Redesigning a minibinder against an archaeal nucleotidyl transferase domain

The surface covered by the binder spanned helices, strands and loops of a polymerase nucleotidyl transferase domain-containing protein from Thermoprotei. It presented aromatic rings and prolines among acidic and basic side chains. The starting design, a 75-residue minibinder, faced it with its second and third helices and the loop leading into the second.

Target sequence: MEELRKLPEKLKSYNVRLLIIFGSTARGDYTEESDIDILVVADSFPSDPREAYEIVKREVDPRVEPTCFSTTTYLKKLESGSPFLMETLEDGKVIYADPEFMEKALTILKEVRKKWDRRGKVWEERVSQ

Starting binder sequence: NIMKYIKLILKKMKEEAEKQGKNLEPSLDSSVFYDAAFEVRKKNPEIKEKELKKAIKEAKFIYYKDPEAFKKLIQ

Here is the predicted structure of the unmutated complex.
Amino acid sequence: MEELRKLPEKLKSYNVRLLIIFGSTARGDYTEESDIDILVVADSFPSDPREAYEIVKREVDPRVEPTCFSTTTYLKKLESGSPFLMETLEDGKVIYADPEFMEKALTILKEVRKKWDRRGKVWEERVSQ
Amino acid sequence: NIMKYIKLILKKMKEEAEKQGKNLEPSLDSSVFYDAAFEVRKKNPEIKEKELKKAIKEAKFIYYKDPEAFKKLIQ
Repeated sequence: MEELRKLPEKLKSYNVRLLIIFGSTARGDYTEESDIDILVVADSFPSDPREAYEIVKREVDPRVEPTCFSTTTYLKKLESGSPFLMETLEDGKVIYADPEFMEKALTILKEVRKKWDRRGKVWEERVSQ
Repeated sequence: NIMKYIKLILKKMKEEAEKQGKNLEPSLDSSVFYDAAFEVRKKNPEIKEKELKKAIKEAKFIYYKDPEAFKKLIQ
């Protein structure tokens, strides 16, 4: 946990905008085989997800499993409707968020949620007229 | 068996690549794995969350790091 709070500083040249813990770790459910799942959004991450993954992976504990986006890709995917991105934003534990970026992300989420129903962990896209 | 869930996730990756007009080179972002997993859970309500998380992790490894295994599993 404390290591992850330092991640935005370690990656300051990339301008991290959002860092969320999700999955079982966000709920406090640990087993010895559990990864710590994080979502990381930064302005300057490369568009190749393998490269972004390696950038973060070098700076964290081996148990940490990152899912990485540039800010542009993240906002586009959220706006297009992604159950994963919507769920992580609603349920995840926010370790770091740039306030203006978070406000923008939540505004997009509000609009997308007009098109999506959620019941627990089940997401269904509404048929809109 | 976790392997059936891995295959289902990877087949969804193939479908998403085709929908985007992309080839099978590993260019899709990792959110697609989690979105595919939501569909797998919907069709397989018996799956435990731990199994699904493991299937996601293994599907990610195969897609990004083992293209021969990926091609074999999505036939």

Each round mutated the best design so far and was compared with it. All structures were computed, and every gain, loss or lack of change in binding was an estimate rather than a measurement.

Round 1. In the computational screen, Tyr34Arg was predicted to weaken binding greatly. Tyr34, on the binder's second helix, had rested against the target's Phe22 and Phe84. The variant could not be placed reliably on the target, so its contacts were unknown, but a charged side chain probably suited these aromatic neighbours poorly. The starting design was retained.

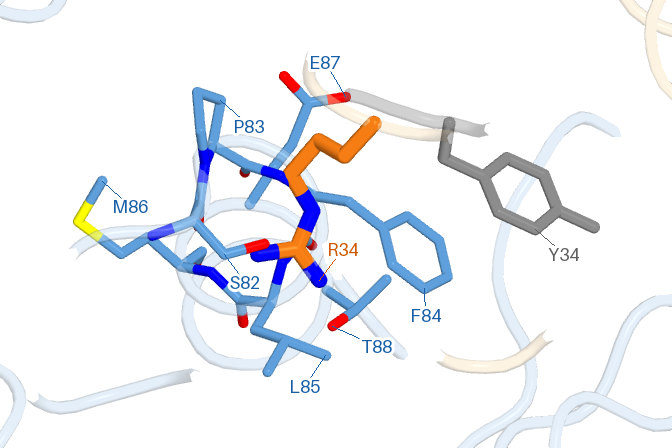
Tyr34Arg laid onto the earlier design's pose, with the old side chain gray, the new one orange and target residues, including Pro83, Phe84 and Glu87, blue. The close-ups each come from a single predicted structure, whose polar contacts are dashed; only those that persist from model to model count as bonds in the text.

Round 2. As a variant of the starting design, Asp29Leu/Arg41Ala was a weaker predicted binder and was set aside. Asp29, in the binder's loop, had touched the target's Phe69 and formed a salt bridge with its Lys77. Binder Arg41 had lain against target Lys121 despite their like charges. No dependable pose emerged, and although losing the salt bridge was a plausible cost, neither mutation could be blamed separately.

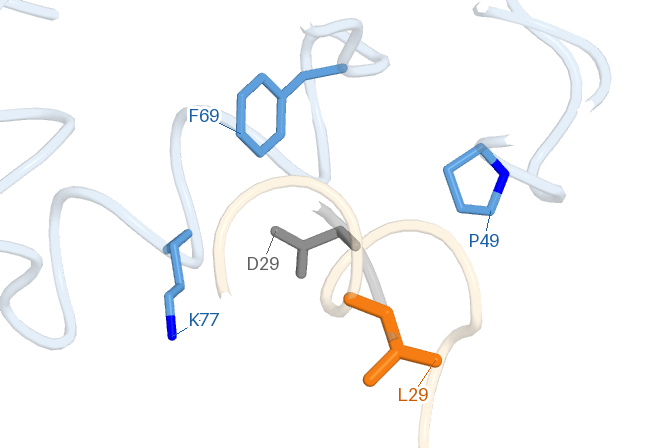
Asp29Leu beside the target's Pro49, Phe69 and Lys77.

Round 3. Tyr64Trp greatly strengthened predicted binding. On the binder's third helix, tyrosine had packed only against the target's Arg50, whereas tryptophan also reached Pro49 and Tyr53. Fuller coverage of this patch by an aromatic side chain probably helped, since proline and tyrosine rings both offer good stacking surfaces. Elsewhere, binder Lys42 gained a salt bridge with target Glu124. The variant became the best design so far.

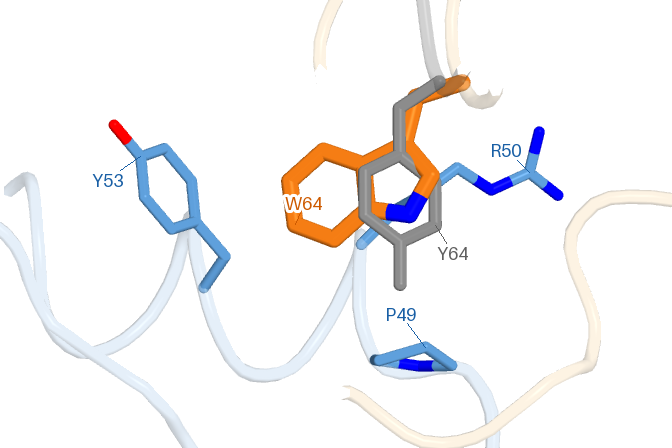
Tyr64Trp with the target's Pro49, Arg50 and Tyr53.

Round 4. On computational assessment, Ser30Leu/Phe38Arg seemed to hurt binding badly and was not kept. Binder Phe38 had nestled among the target's Pro83, Phe84, Glu87 and Trp123. Arginine still met Pro83 and Phe84 and formed a salt bridge with Glu87, but it lost Trp123, and binder Arg41 no longer packed against target Lys121. Leu30 rested on target Thr67, which serine had only grazed. The new charge pair may have been a poor exchange for the ring's packing, although Leu30 could also have contributed.

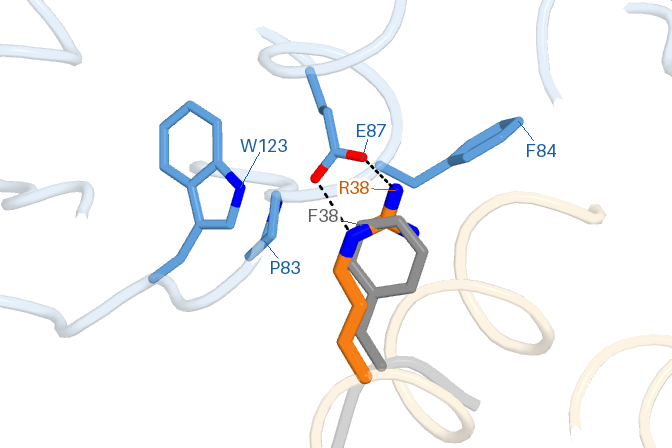
Phe38Arg among the target's Pro83, Phe84, Glu87 and Trp123.

Round 5. For Pro26Gln/Asp35Ala, binding was expected to fall sharply, and both mutations were dropped. Binder Pro26 had leaned on target Arg50, while binder Asp35 had hydrogen-bonded to the target's Ser82 and the backbone of its Phe84. The variant's position was too uncertain to assign contacts. An alanine side chain cannot make those hydrogen bonds, but removing proline might also have loosened the binder's loop.

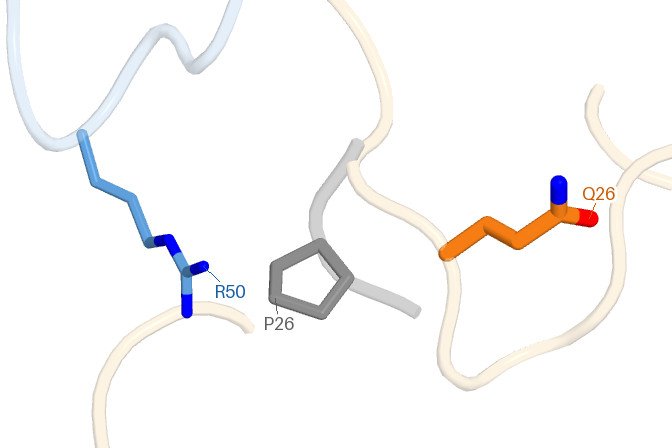
Pro26Gln laid onto the earlier design's pose, near the target's Arg50.

Round 6. The binder was changed by Asp29Ser/Ser30Phe, and what followed was a large impairment of predicted binding. Asp29 had contacted the target's Thr73 and paired with its Lys77, whereas serine made only glancing contacts and no salt bridge. Phe30 pressed against the target's Pro49, Tyr53 and Thr67, where the original serine had scarcely engaged the surface. The added packing apparently either failed to repay the lost charge pair or was itself unfavorable. The variant was discarded.

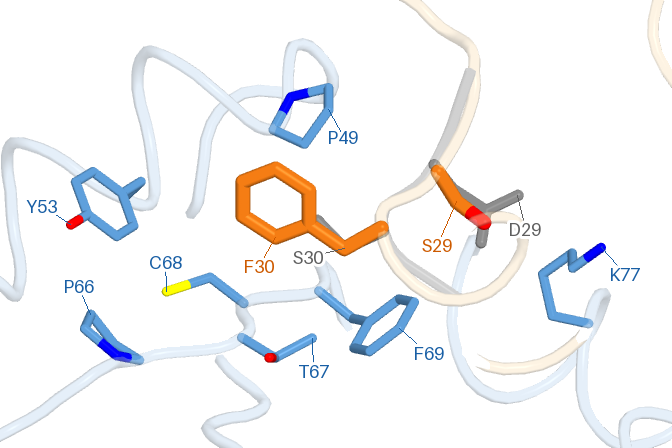
Asp29Ser/Ser30Phe with target residues including Pro49, Tyr53, Thr67, Phe69 and Lys77.

Round 7. In the screen, Lys4Glu/Glu16Met was predicted to strengthen binding, and both mutations were carried forward. These positions lay on the binder's first helix and had no persistent contact with the target before or after. Elsewhere, binder Asp29 shifted its packing from target Thr73 and Lys77 toward Pro49, binder Ser30 settled on target Thr67, and binder Lys42 hydrogen-bonded to the backbone of target Trp123. Binder Pro26 left target Arg50. No direct contact explained the gain, which may have come through the binder's own fold.

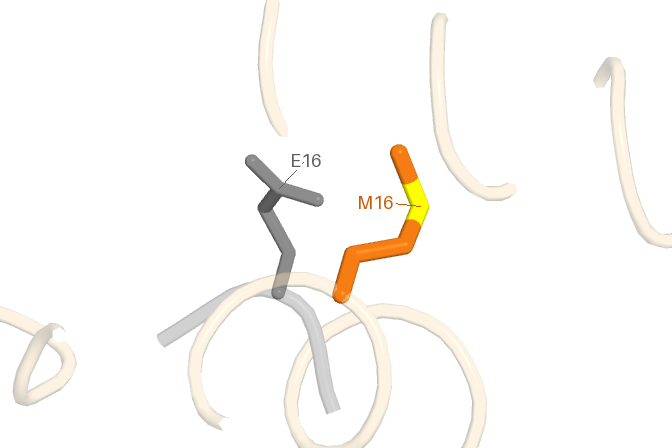
Glu16Met, with the old binder laid onto the new pose and no target residue near enough to be drawn.

Round 8. As a variant of the best design so far, Leu28Ile/Lys60Arg was a stronger predicted binder and took its place. Loop residue 28 only brushed the target's Pro49 in either form, and Arg60, on the third helix, preserved lysine's salt bridge with target Glu65. Arginine can engage a carboxylate through paired hydrogen bonds, and isoleucine can restrict a loop's motion, but the unchanged contacts did not reveal which mutation mattered.

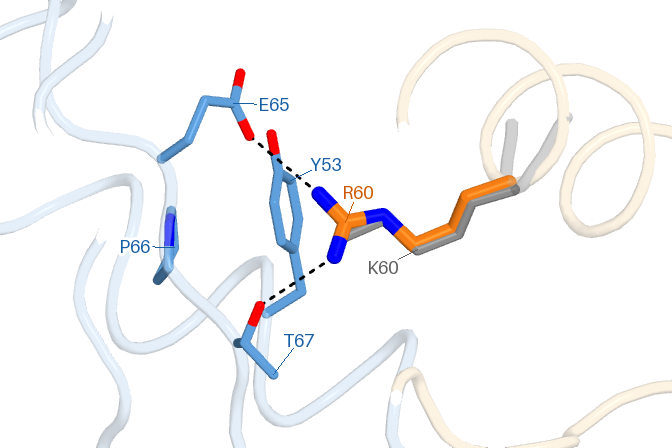
Lys60Arg near the target's Tyr53, Glu65, Pro66 and Thr67.

Round 9. Trp64Gln greatly weakened modelled binding, so tryptophan stayed. Glutamine still touched the target's Tyr53 but gave up Pro49 and Arg50. The binder's Asp29, Ser30 and Lys57 also lost packing against the target's Pro49, Thr67 and Glu65, respectively. This single mutation suggested that a flexible polar side chain could not replace a broad aromatic face on this patch.

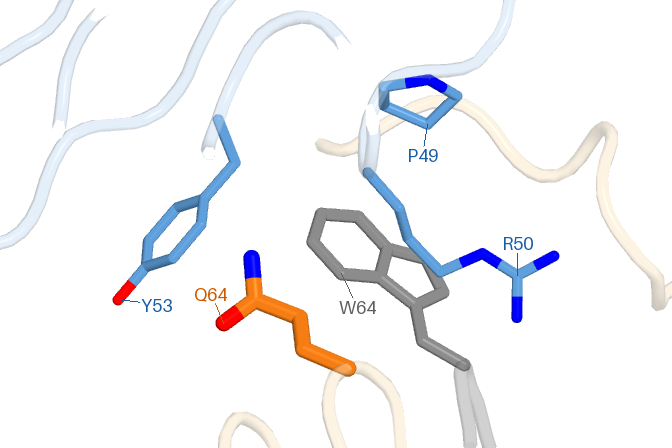
Trp64Gln beside the target's Pro49, Arg50 and Tyr53.

Round 10. When modelled, Ser30Asn/Phe38Ile seemed to hurt binding and was not adopted. Asn30 kept serine's contact with the target's Thr67 and added a hydrogen bond to the backbone of its Pro66. Ile38 retained the target's Pro83 and Phe84 but fell short of Glu87 and Trp123. Hydrophobic character without the ring's reach may have been insufficient, though the paired mutation left this uncertain.

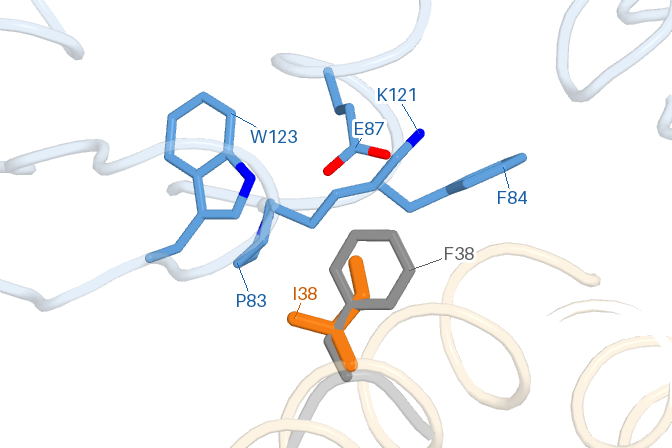
Phe38Ile with the target's Pro83, Phe84, Glu87, Lys121 and Trp123.

Round 11. For Asp35Ile/Phe38Tyr, the model expected binding to fall steeply, and the variant was rejected. Ile35 lost the hydrogen bonds to the target's Ser82 and Phe84 backbone. Tyr38 merely skimmed target Glu87, abandoning phenylalanine's packing. The binder's Arg41 and Lys42 also lost hydrogen bonds to the target backbone, although its Ser31 gained contact with target Phe84. Either the missing carboxylate or the added hydroxyl could have unsettled the second helix.

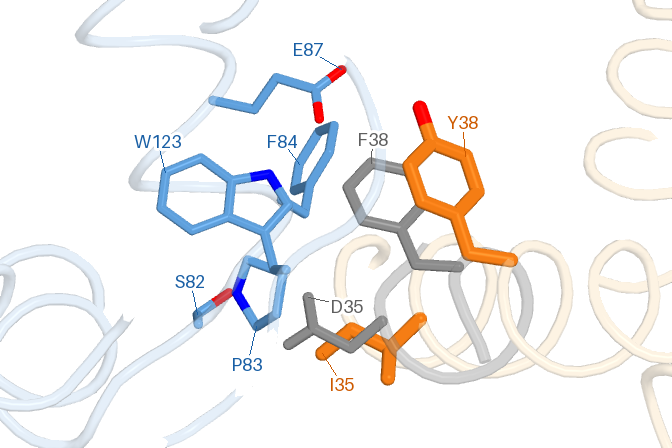
Asp35Ile/Phe38Tyr with the target's Ser82, Pro83, Phe84, Glu87 and Trp123.

Round 12. The binder's loop was changed by Ser27Gly/Asp29Glu, and the computed result was impaired binding. Glycine gave up serine's packing against the target's Asp48. Glu29 touched the target's Thr73 and Lys77 as well as Pro49 and Phe69, yet lacked aspartate's salt bridge to Lys77. Binder Ser31 also reached target Leu85. The longer acid may have misplaced its charge, or glycine may have made the loop too flexible. Neither mutation was kept.

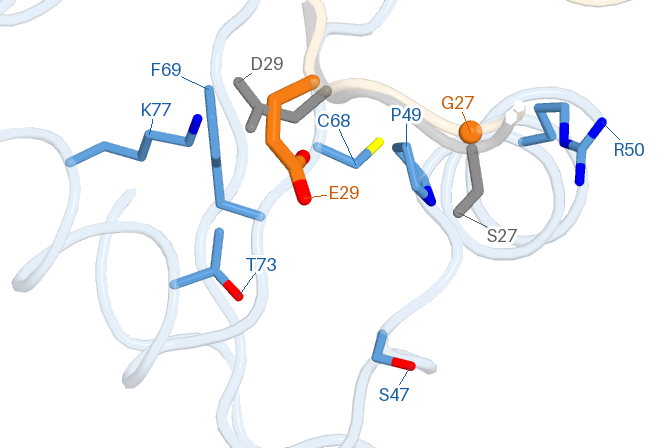
Ser27Gly/Asp29Glu near target residues including Pro49, Phe69, Thr73 and Lys77.

Round 13. In the screen, Trp64Tyr was predicted to leave binding essentially unchanged, and tryptophan was retained. Unlike in the starting design, tyrosine now covered the target's Pro49, Arg50 and Tyr53, just as tryptophan did. Among other shifts, binder Glu25 gained a salt bridge with target Arg50, while binder Arg41 lost its hydrogen bond to target Lys121. Read with rounds 3 and 9, this suggested that covering the patch mattered more than which ring did so, and that tyrosine's reach depended on the rest of the binder.

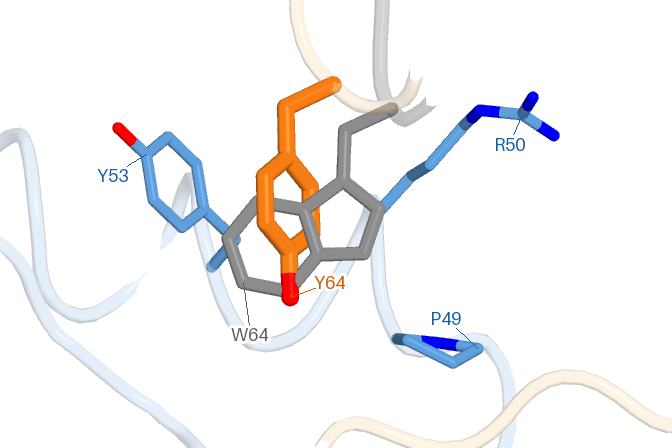
Trp64Tyr, with the old binder laid onto the new pose, beside the target's Pro49, Arg50 and Tyr53.

Round 14. As a variant of the best design so far, Ile28Ser/Phe38Leu was a weaker binder in the model and was passed over. Residue 28 remained at the margin of the target's Pro49. Leu38, like isoleucine before it, held the target's Pro83 and Phe84 but lost Glu87 and Trp123, and the contacts of binder Asp29 and Ser30 rearranged. Every replacement for Phe38 had now lost Trp123 and fared worse, a suggestive pattern even though none was tested alone.

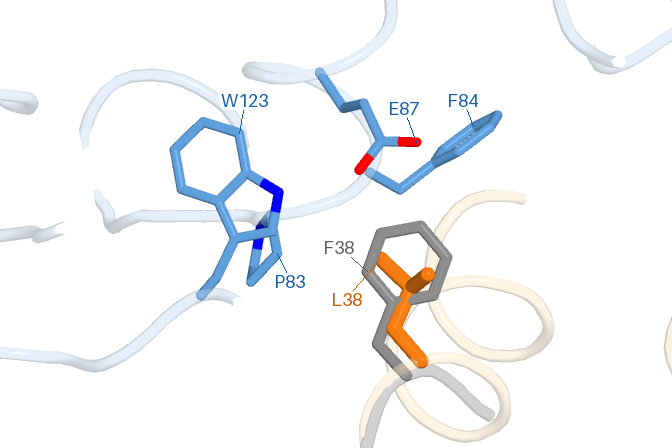
Phe38Leu among the target's Pro83, Phe84, Glu87 and Trp123.

Round 15. Arg60Trp/Trp64Gln severely weakened predicted binding and was discarded. The calculation settled on no trustworthy arrangement of the complex. The mutations removed both the charge that had paired with the target's Glu65 and the ring that had covered its Pro49, Arg50 and Tyr53. Because Trp64Gln alone had been very costly, the separate effect of Arg60Trp could not be judged.

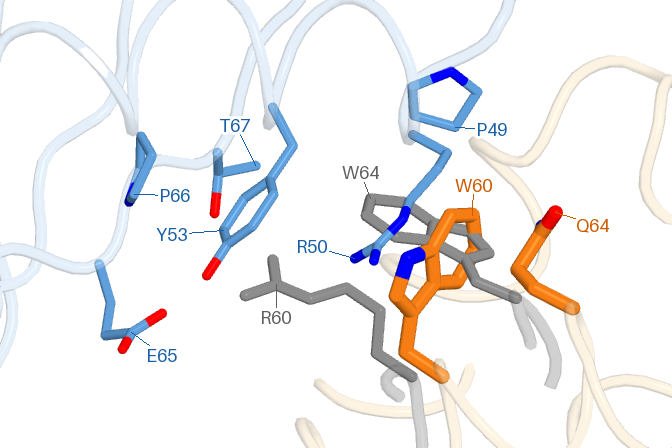
Arg60Trp/Trp64Gln with target residues including Pro49, Arg50, Tyr53 and Glu65.

Round 16. By computation, Ser31Phe seemed to hurt binding greatly, so serine stayed. Ser31, early in the binder's second helix, had rested on the target's Phe69. Phenylalanine additionally reached the target's Lys77, Ser82, Phe84 and Leu85, but the salt bridge between binder Asp29 and target Lys77 disappeared. The bulky ring probably crowded that pair apart, an illustration that more contact need not make a better interface.

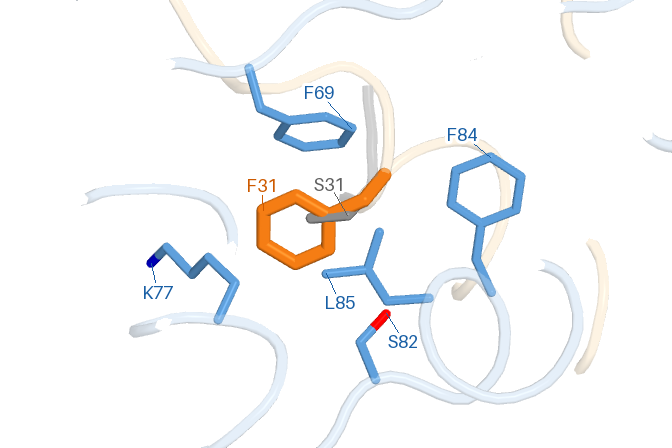
Ser31Phe with the target's Phe69, Lys77, Ser82, Phe84 and Leu85.

Round 17. For Lys11Ser/Tyr34Arg, binding was expected to fall by a wide margin, and the pair was dropped. Position 11, on the binder's first helix, had no lasting target contact in either form. Arg34 kept tyrosine's contacts with the target's Phe22 and Phe84 and even hydrogen-bonded to its Thr67, while binder Ser30 lost hold of that threonine. Since Tyr34Arg alone had also fared badly, the cost of placing a charge against aromatic rings was the likeliest explanation.

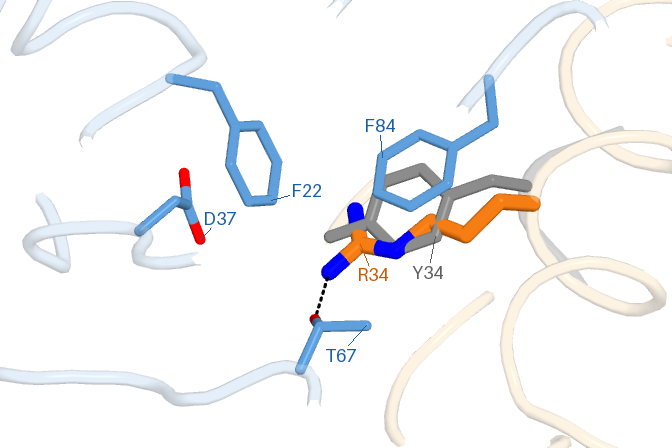
Tyr34Arg beside the target's Phe22, Asp37, Thr67 and Phe84.

Round 18. The binder was changed by Tyr34Phe, with little net effect on predicted binding. Phenylalanine preserved packing against the target's Phe22 and Phe84 and added Thr67, which binder Ser30 relinquished, amid other nearby shifts. The ring therefore appeared to matter more than its hydroxyl. With no advantage to the mutation, tyrosine remained.

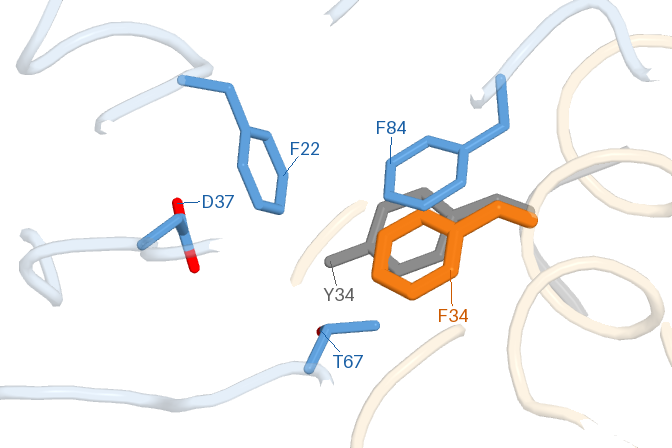
Tyr34Phe beside the target's Phe22, Asp37, Thr67 and Phe84.

The best design overall came from round 8 and carried Lys4Glu/Glu16Met/Leu28Ile/Lys60Arg/Tyr64Trp. It was predicted to bind far better than the starting design, and its interface was modelled with confidence.

Final binder sequence: NIMEYIKLILKKMKEMAEKQGKNLEPSIDSSVFYDAAFEVRKKNPEIKEKELKKAIKEARFIYWKDPEAFKKLIQ

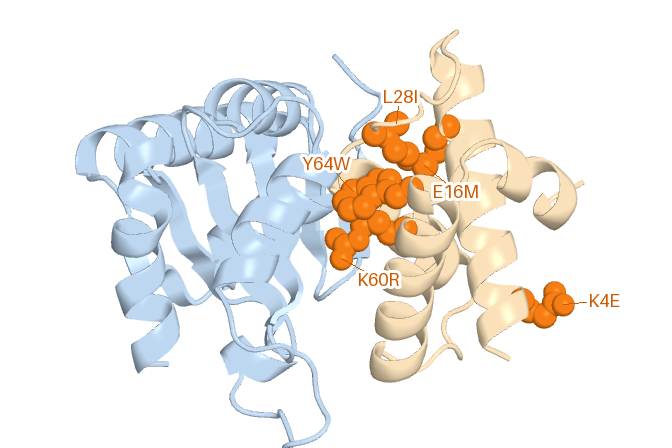
The whole final complex, with the target pale blue, the binder pale orange and side chains that differ from the start shown as orange spheres.

Against this target, the predictions favored aromatic anchors at binder positions 34, 38 and 64. Tyrosine or phenylalanine at 34 suited the target's Phe22 and Phe84. Tryptophan at 64, or tyrosine in the improved binder, covered the target's Pro49, Arg50 and Tyr53. Phenylalanine at 38 reached from the target's Pro83 and Phe84 to its Trp123, although the evidence there came only from paired mutations.

Around these anchors, and with the same caution, the predictions favored precisely placed polar groups: binder Asp29 for target Lys77, binder Asp35 for target Ser82 and the Phe84 backbone, and binder Arg60 for target Glu65. The binder's Lys53 and Lys57 paired with the target's acidic Asp35 and Asp37 region but were never varied. Position 31 did better with serine than with a bulky ring. The changes to avoid were arginine at 34, glutamine at 64, phenylalanine at 31 and, more tentatively, any that gave up the ring at 38 or an established salt bridge or hydrogen bond from the aspartates at 29 and 35.